The target is UPF0311 protein E5331_02420 from Bacteroidales.

Target sequence, which may be one domain of the protein: MLLLACIAARASEIDDTPKMQFIMELSVNIGSPLQVGDTGKGNRTIIPITGGTFSGPQIKGTVIPGGADYQLYDNTHKRNNLEAIYCIQTDDGEYILVRNIGIATDRYFFTSPVFEASSDGQYSWLNEGIYICRPSGFSDNTIRLKVWEVK

Starting minibinder sequence: GEISLADAREARAALARIRARTKNPLVLLALGFAEYGVGELIEADGEEERRRAAREAREAVRELVKKYEEHGDPDPEIRADIERLQRLILEQ

Structure prediction before any mutation:
């Protein structure tokens, strides 16, 4: 009984907060936004992605033009719903699909990218994690993003 | 200078007024980063976090001002709020 109580007390003191491991930073170039306007679901804006780069300890390369960030702004709740879909290419030539979905408000600005990498390639570990992304800046028509894996 | 909590809260209010009035999508994009940056500054806990949040808020407001100047809106209320942001965030 005392030993079990001591073990339970130590278990209750164990910090099980998830940890973050840095994966990459992206610099995503954008084109002129395409303003659709209010669609009845919110204010739709489509932001073309025209290129860019990314770099991290285990992966680096370029952002492939042709994707977009599909933003839907909810005026009632002052909340921007974000969905970017695009391709990146590693320096050694592998293609990876990115679908990055998230929320932006004046109190919260995070997204969670999902990656699809070739099962036979060097980056299949991207298929097996949960990722969080923090947009860290916007200047010169470039959005900077940092990505961590939840551990 | 440091940006006071009162000034950061006034900046948040100015950003909300600009959002209610502007339709320019590049200004709206820059506005989102400024809104979040000022929000982080208001919520910052500790000197290191506050300095980091202040740098990010200034960068975001600077880009917002740049986008406003490049794409302009004759609305005098938007201009007044942009000038207020410059004083509250960039000139401190």
């Amino acid at each position: 009984m005392l030993l079990l109580a001591c073990i339970a007390a130590r278990a209750s003191e164990i910090d099980d907060t998830p940890k973050m491991q840095f994966i990459m930073e992206l610099s995503v170039n954008i084109g002129s936004p395409l303003q659709v306007g209010d669609t009845g679901k919110g204010n739709r804006t489509i932001i073309p992605i025209t290129g860019g780069t990314f770099s991290g300890p285990q992966i680096k390369g370029t952002v492939i033009p042709g994707g977009a960030d599909y933003q839907l702004y909810d005026n009632t709740h002052k909340r921007n719903n974000l969905e970017a879909i695009y391709c990146i290419q590693t320096d050694d030539g592998e293609y990876i699909l990115v679908r990055n979905i998230g929320i932006a408000t004046d109190r919260y600005f995070f997204t969670s990218p999902v990656f699809e990498a070739s099962s036979d390639g060097q980056y299949s570990w991207l298929n097996e994690g949960i990722y969080i992304c923090r947009p860290s800046g916007f200047s010169d028509n470039t959005i900077r993003l940092k990505v961590w894996e939840v551990k | 200078g440091e940006i006071s909590l009162a000034d950061a809260r006034e900046a948040r209010a100015a950003l909300a007024r600009i959002r209610a009035r502007t339709k320019n999508p590049l200004v709206l994009l820059a506005l989102g980063f400024a809104e979040y940056g000022v929000g982080e500054l208001i919520e910052a806990d500790g000197e290191e976090e506050r300095r980091r949040a202040a740098r990010e808020a200034r960068e975001a407001v600077r880009e917002l001002v740049k986008k406003y100047e490049e794409h302009g809106d004759p609305d005098p209320e938007i201009r007044a709020d942009i000038e207020r942001l410059q004083r509250l965030i960039l000139e401190q």

All structures and changes in binding described here are computed predictions, and none has been confirmed by measurement.

The first variant changes Ile42 to Ala in the binder's second helix, and it ranks higher than the starting design. Neither side chain keeps up a contact with the target, so the direct contacts do not explain the gain. Elsewhere, binder Leu29 now reaches target Ile143, while binder Glu59 loses its salt bridge to target Arg144. A smaller side chain may let the helices settle a little differently, though that is only an inference. The design with Ala42 becomes the template, the best design so far and the one on which the next mutation is made.

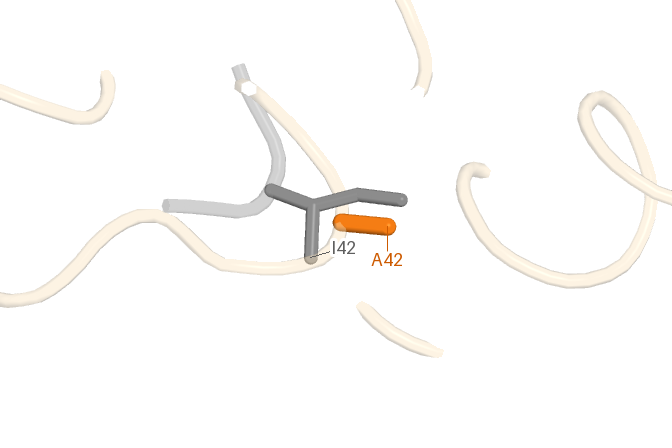
Binder Ile42 to Ala, with the old side chain in gray and the new one in orange; target residues, blue in the close-ups, are too distant to be drawn here. Here and below, any dashes link polar atoms that lie close in one sampled model; the description keeps to bonds found in a majority of the models.

Changing Tyr36 to Phe, also in the second helix, leaves predicted binding about the same. The tyrosine lies against target Arg107, Tyr108, Phe109 and Arg134. Phenylalanine, which has the same ring without the hydroxyl, keeps these neighbors except for Arg134. This suggests that the ring does the useful work and that the hydroxyl adds little. The template keeps Tyr36.

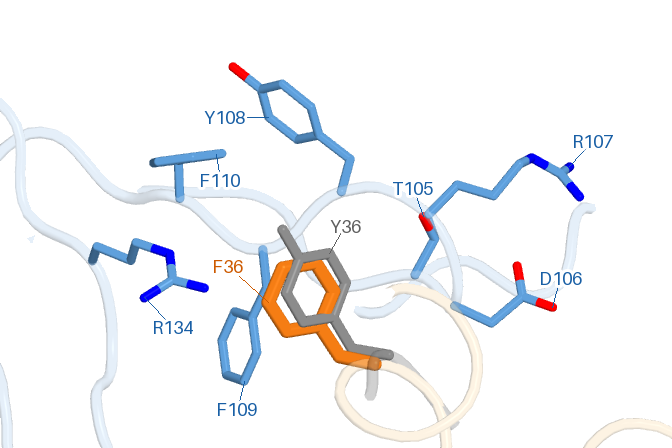
Binder Tyr36 to Phe, shown with target residues including Arg107, Tyr108, Phe109 and Arg134.

With Leu28 to Ala, in the same helix, the design comes out ahead in the prediction. The leucine only grazes target Gln35, and the alanine has no lasting contact with the target. Binder Glu59 regains its salt bridge to target Arg144, and binder Arg52 no longer sits close to the like charge of target Arg134. Either shift could help, as could removing a large hydrophobic side chain that has only a polar partner, but the variant does not separate these explanations. Ala28 joins Ala42 in the template.

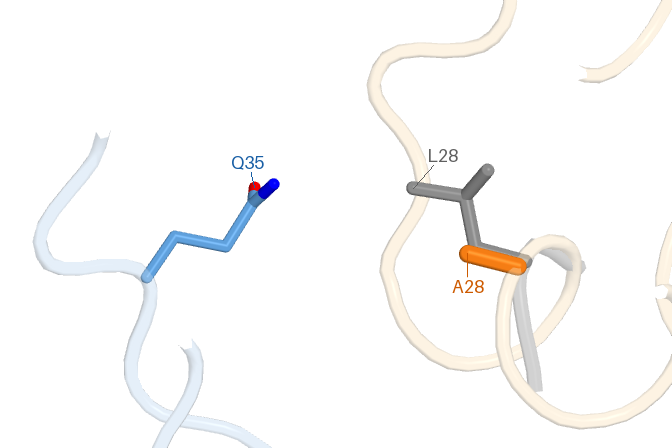
Binder Leu28 to Ala, shown with target Gln35.

Tyr36 to Phe is tried again on this updated template, and predicted affinity is essentially unchanged. This time the two rings have the same partners, target Arg107, Tyr108 and Phe109. Seeing the same result in two backgrounds supports the idea that either aromatic residue can cover this patch. Tyr36 stays.

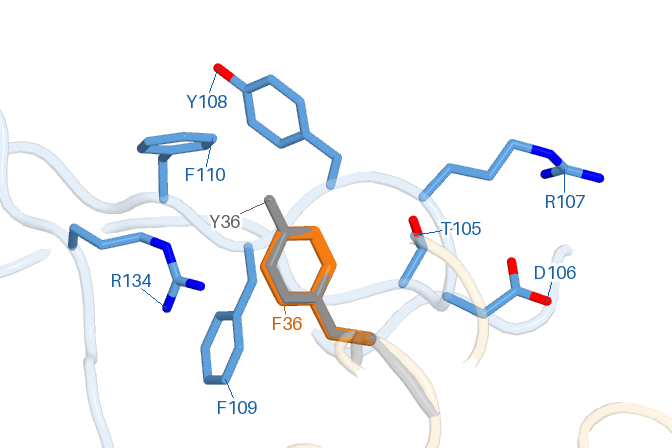
Binder Tyr36 to Phe in the design carrying Ala28, with target Arg107, Tyr108 and Phe109 among the residues drawn.

The next variant takes Gly32 to Met, midway along the second helix, and its predicted binding is stronger. Having no side chain, the glycine makes only glancing contact with target Phe109. Methionine extends to target Asn80, Leu82, Ala104 and Phe109, a largely nonpolar patch on the strands. Its long, flexible side chain probably fills space that glycine leaves empty, and methionine also generally favors a helix more than glycine does.

Next door, binder Phe33 picks up a contact with target Ile143. The salt bridge from binder Glu59 to target Arg144 disappears again, so a gain evidently does not require it. Met32 is carried forward into the template.

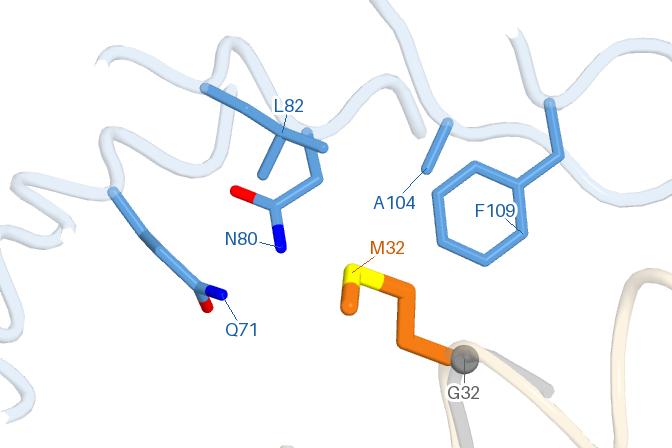
Binder Gly32 to Met, shown with target Gln71, Asn80, Leu82, Ala104 and Phe109.

At the neighboring position, Phe33 to Pro ranks far lower than the template. The phenylalanine ring sits among target Phe109, Gly137, Phe138 and Ile143, whereas proline only brushes the two target phenylalanines. Binder Met32 also loses its hold on target Leu82 and Ala104. The likely cost is the loss of a large ring from a hydrophobic site. Proline may add to the damage, because it cannot donate the backbone hydrogen bond that a helix needs. The template retains Phe33.

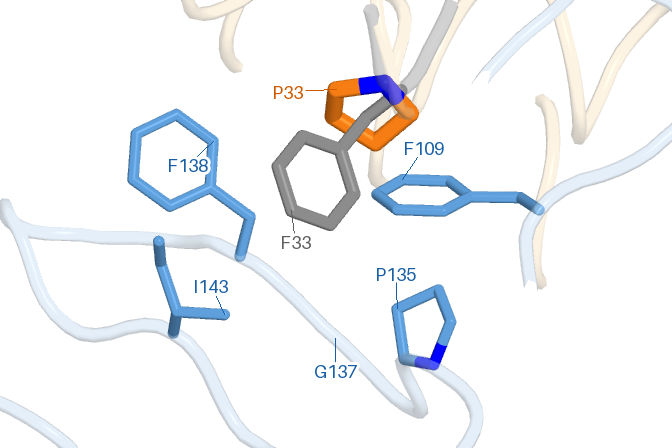
Binder Phe33 to Pro, shown with target Phe109, Pro135, Gly137, Phe138 and Ile143.

Farther along the second helix, Glu43 to Ser makes no real difference to the ranking. The glutamate rests against target Arg107 and forms a salt bridge with it, and the short, neutral serine does neither. A hydrogen bond from binder Arg12 to the backbone of target Asp106 goes as well. These polar contacts seem to be worth little overall, perhaps because water can satisfy the same groups almost as well. Glu43 remains in place.

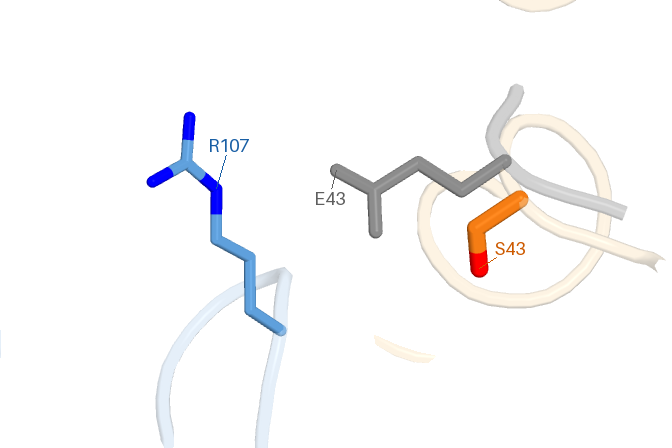
Binder Glu43 to Ser, shown with target Arg107.

For Phe33 to Leu, predicted affinity is much lower. Leucine still meets target Phe109 and Phe138 and adds Pro135, but it does not reach Gly137 or Ile143, and binder Met32 slips away from target Leu82. New contacts from binder Leu29 to target Ile30 and from binder Glu59 to target Arg144 do not make up the difference. Leucine is hydrophobic and comfortable in a helix, so helix disruption is unlikely to be the whole problem at this position. The size and flat shape of the ring appear to matter, and Phe33 is kept.

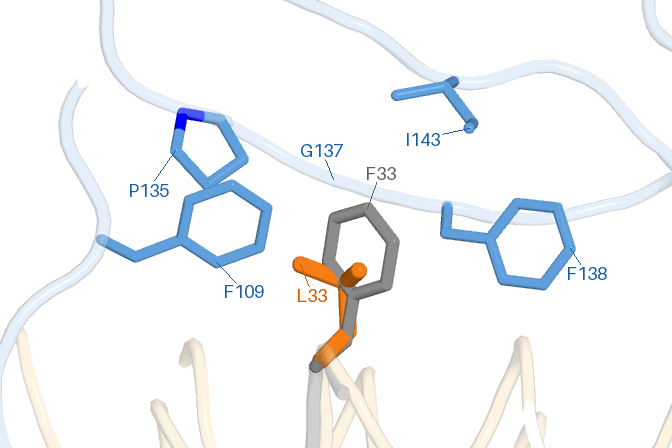
Binder Phe33 to Leu, with target Phe109, Pro135, Gly137, Phe138 and Ile143 drawn around it.

A variant with Glu91 to Asp, in the loop at the binder's C-terminal end, ranks level with the template. Neither residue engages the target, and no other contact changes. That is unsurprising for a mutation that preserves the charge and lies away from the interface. It is not adopted.

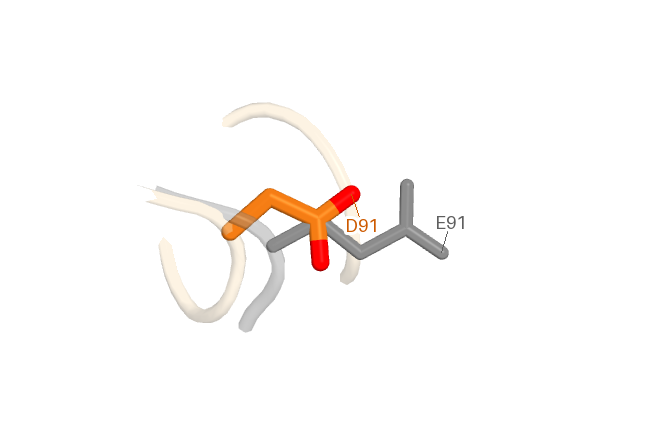
Binder Glu91 to Asp, with no target residue near enough to be drawn.

In the third helix, Glu56 to Asp comes out about even in the prediction. The glutamate forms a salt bridge with target Arg134, which the aspartate, one carbon shorter, does not maintain. Meanwhile, binder Tyr36 makes a hydrogen bond to that arginine, and binder Glu59 pairs with target Arg144. The new contacts may offset the lost one, or the original bridge may contribute little. The template stays with Glu56.

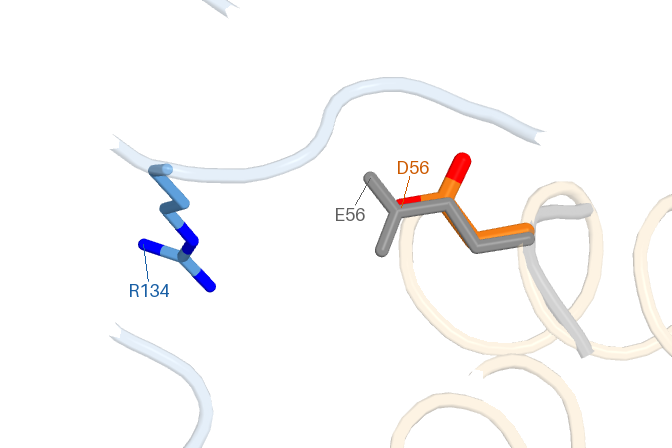
Binder Glu56 to Asp, shown with target Arg134.

Near the start of the second helix, Leu26 to Met gives much the same predicted affinity. Both side chains lean on Pro33 in a target loop, and they are similar in size and nonpolar character. Binder Pro25 gains a contact with target Gln35 and the binder's Glu59 salt bridge reappears, without a clear benefit. This spot seems to accept either hydrophobic residue, and Leu26 is retained.

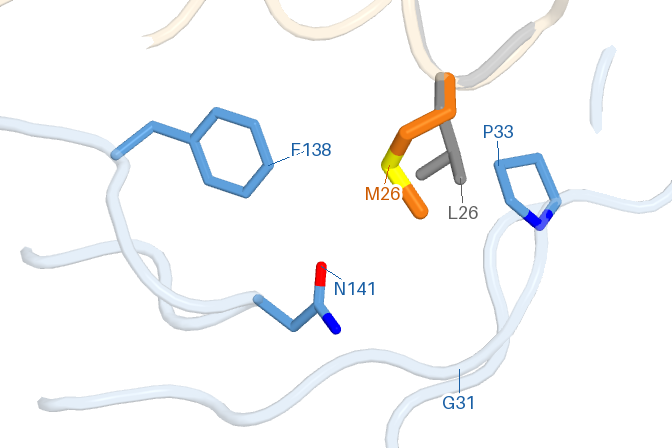
Binder Leu26 to Met, shown with target Gly31, Pro33, Phe138 and Asn141.

Predicted binding also holds steady when the third helix receives Glu63 to Thr. The glutamate lies along target Phe138 and Ser139. Threonine gives up Ser139, but it stays against Phe138 and forms a hydrogen bond to that residue's backbone. Binder Glu59 again pairs with target Arg144. The result looks like an even trade, suggesting that a negative charge is not required at position 63. The template is unchanged.

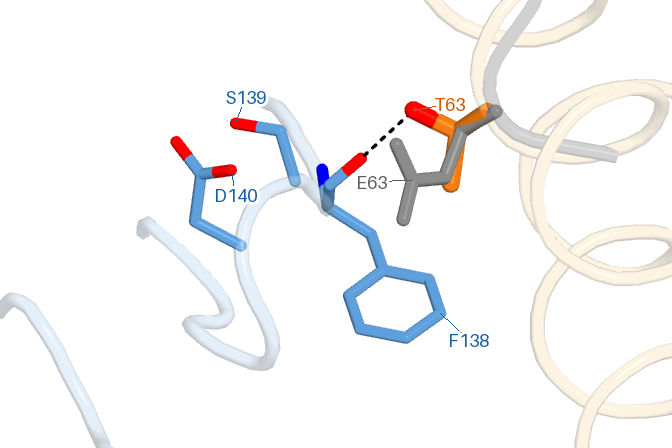
Binder Glu63 to Thr, shown with target Phe138, Ser139 and Asp140.

Back in the second helix, Phe33 to Ile comes out far behind in the prediction. Isoleucine touches target Phe109 and Phe138 but misses Gly137 and Ile143. Binder Met32 loses target Leu82, and binder Lys67 loses target Phe138. Added contacts from binder Leu29, Tyr36 and Glu59, to target Ile30, Pro135 and Arg144 respectively, do not rescue the variant.

Proline, leucine and isoleucine thus share a pattern: each falls short of target Gly137 and Ile143, and each parts binder Met32 from target Leu82. A reasonable inference is that the aromatic ring both fills its own site and helps seat the helix for its neighbor. Phe33 stays in the template.

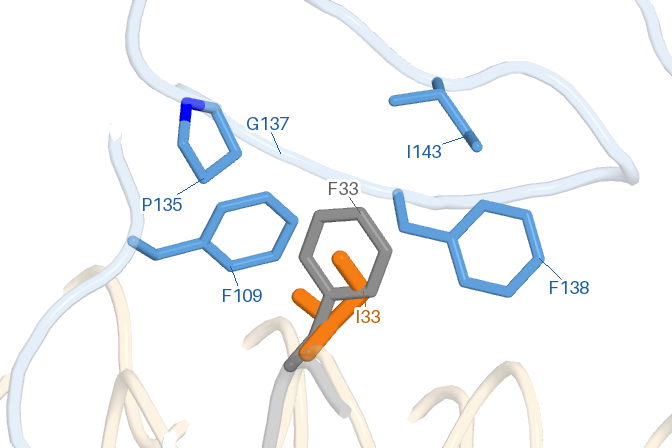
Binder Phe33 to Ile, shown among target Phe109, Pro135, Gly137, Phe138 and Ile143.

The mutation Lys67 to Arg, in the third helix, ranks about equal to the template. The lysine lies against target Phe138 and forms a hydrogen bond to target Asn141. Arginine preserves the positive charge and the hydrogen bond but leaves Phe138. Binder Glu43 also fits less closely against target Arg107, while the binder's Glu59 salt bridge returns. Either long, basic side chain appears adequate here, and Lys67 is kept.

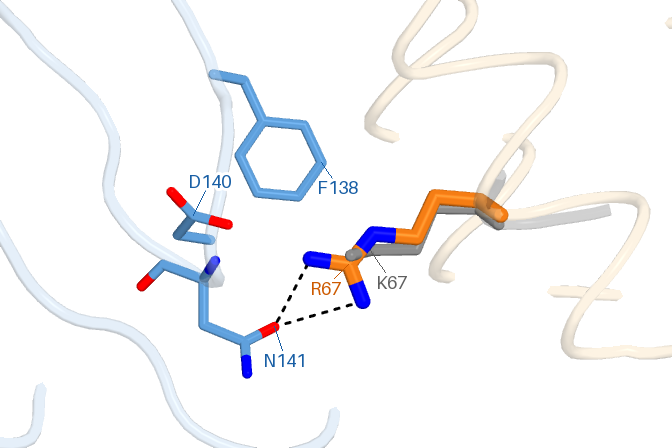
Binder Lys67 to Arg, shown with target Phe138, Asp140 and Asn141.

With Ala30 to Leu in the second helix, predicted binding is weaker. Both residues touch target Phe138, so the extra bulk brings no new partner at this position. Instead, binder Leu29 and Lys67 both lose contact with Phe138, and binder Met32 loses target Asn80. Binder Pro25 reaching target Gln35 and binder Glu59 pairing with target Arg144 do not compensate. Alanine probably leaves just enough room for the target's ring, while leucine crowds it and displaces the surrounding side chains. The template keeps Ala30.

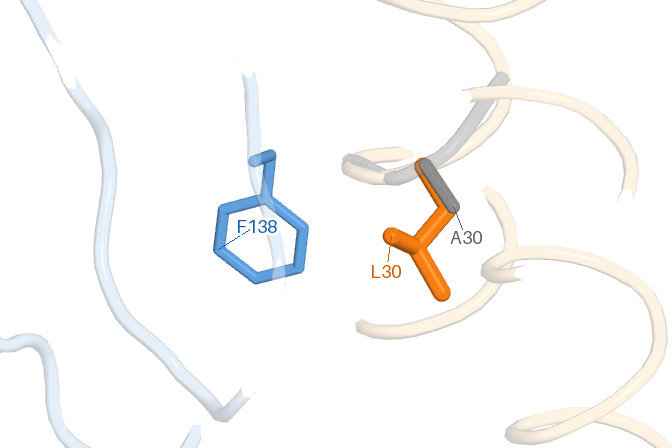
Binder Ala30 to Leu, shown with target Phe138.

The best design overall carries Ile42 to Ala, Leu28 to Ala and Gly32 to Met. It ranks far higher than the starting design, and its interface is predicted with confidence.

Final sequence: GEISLADAREARAALARIRARTKNPLVALALMFAEYGVGELAEADGEEERRRAAREAREAVRELVKKYEEHGDPDPEIRADIERLQRLILEQ

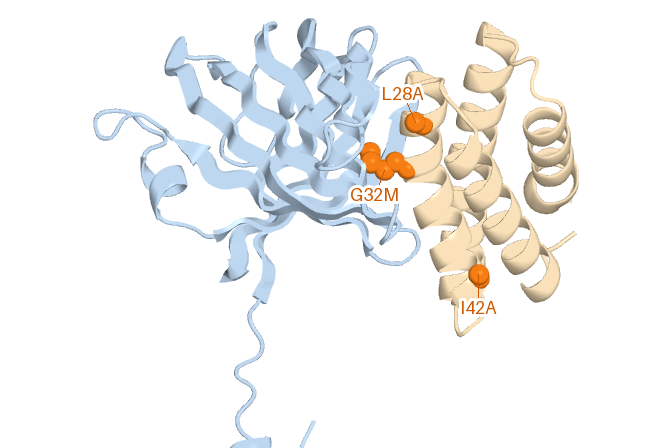
The whole final complex, with the target in pale blue, the binder in pale orange and the side chains that differ from the start as orange spheres.

The predictions favor a binder whose second helix lays well-fitted hydrophobic side chains over target Phe109, Phe138 and their neighbors. Binder position 33 is the most sensitive of those tested and favors phenylalanine, which reaches target Gly137 and Ile143. Position 32 favors a long nonpolar side chain, methionine, over glycine to fill the space by target Asn80, Leu82 and Ala104, while position 30 favors a small alanine against target Phe138. Position 36 accepts tyrosine or phenylalanine, and position 26 accepts leucine or methionine. Binder Leu29 also belongs to this hydrophobic face, touching target Ile47, Phe138 and Ile143, although it was never varied. At positions 28 and 42, which have little or no contact with the target, alanine is preferred to the larger starting residues.

The polar contacts at binder positions 43, 56, 63 and 67 tolerate the single mutations tried, and the Glu59 salt bridge comes and goes without tracking the outcome. The predictions therefore favor attention to nonpolar fit over adjustment of these charged contacts. They argue against replacing the ring at position 33 with proline or a branched aliphatic residue, adding bulk at position 30, or leaving the space at position 32 empty.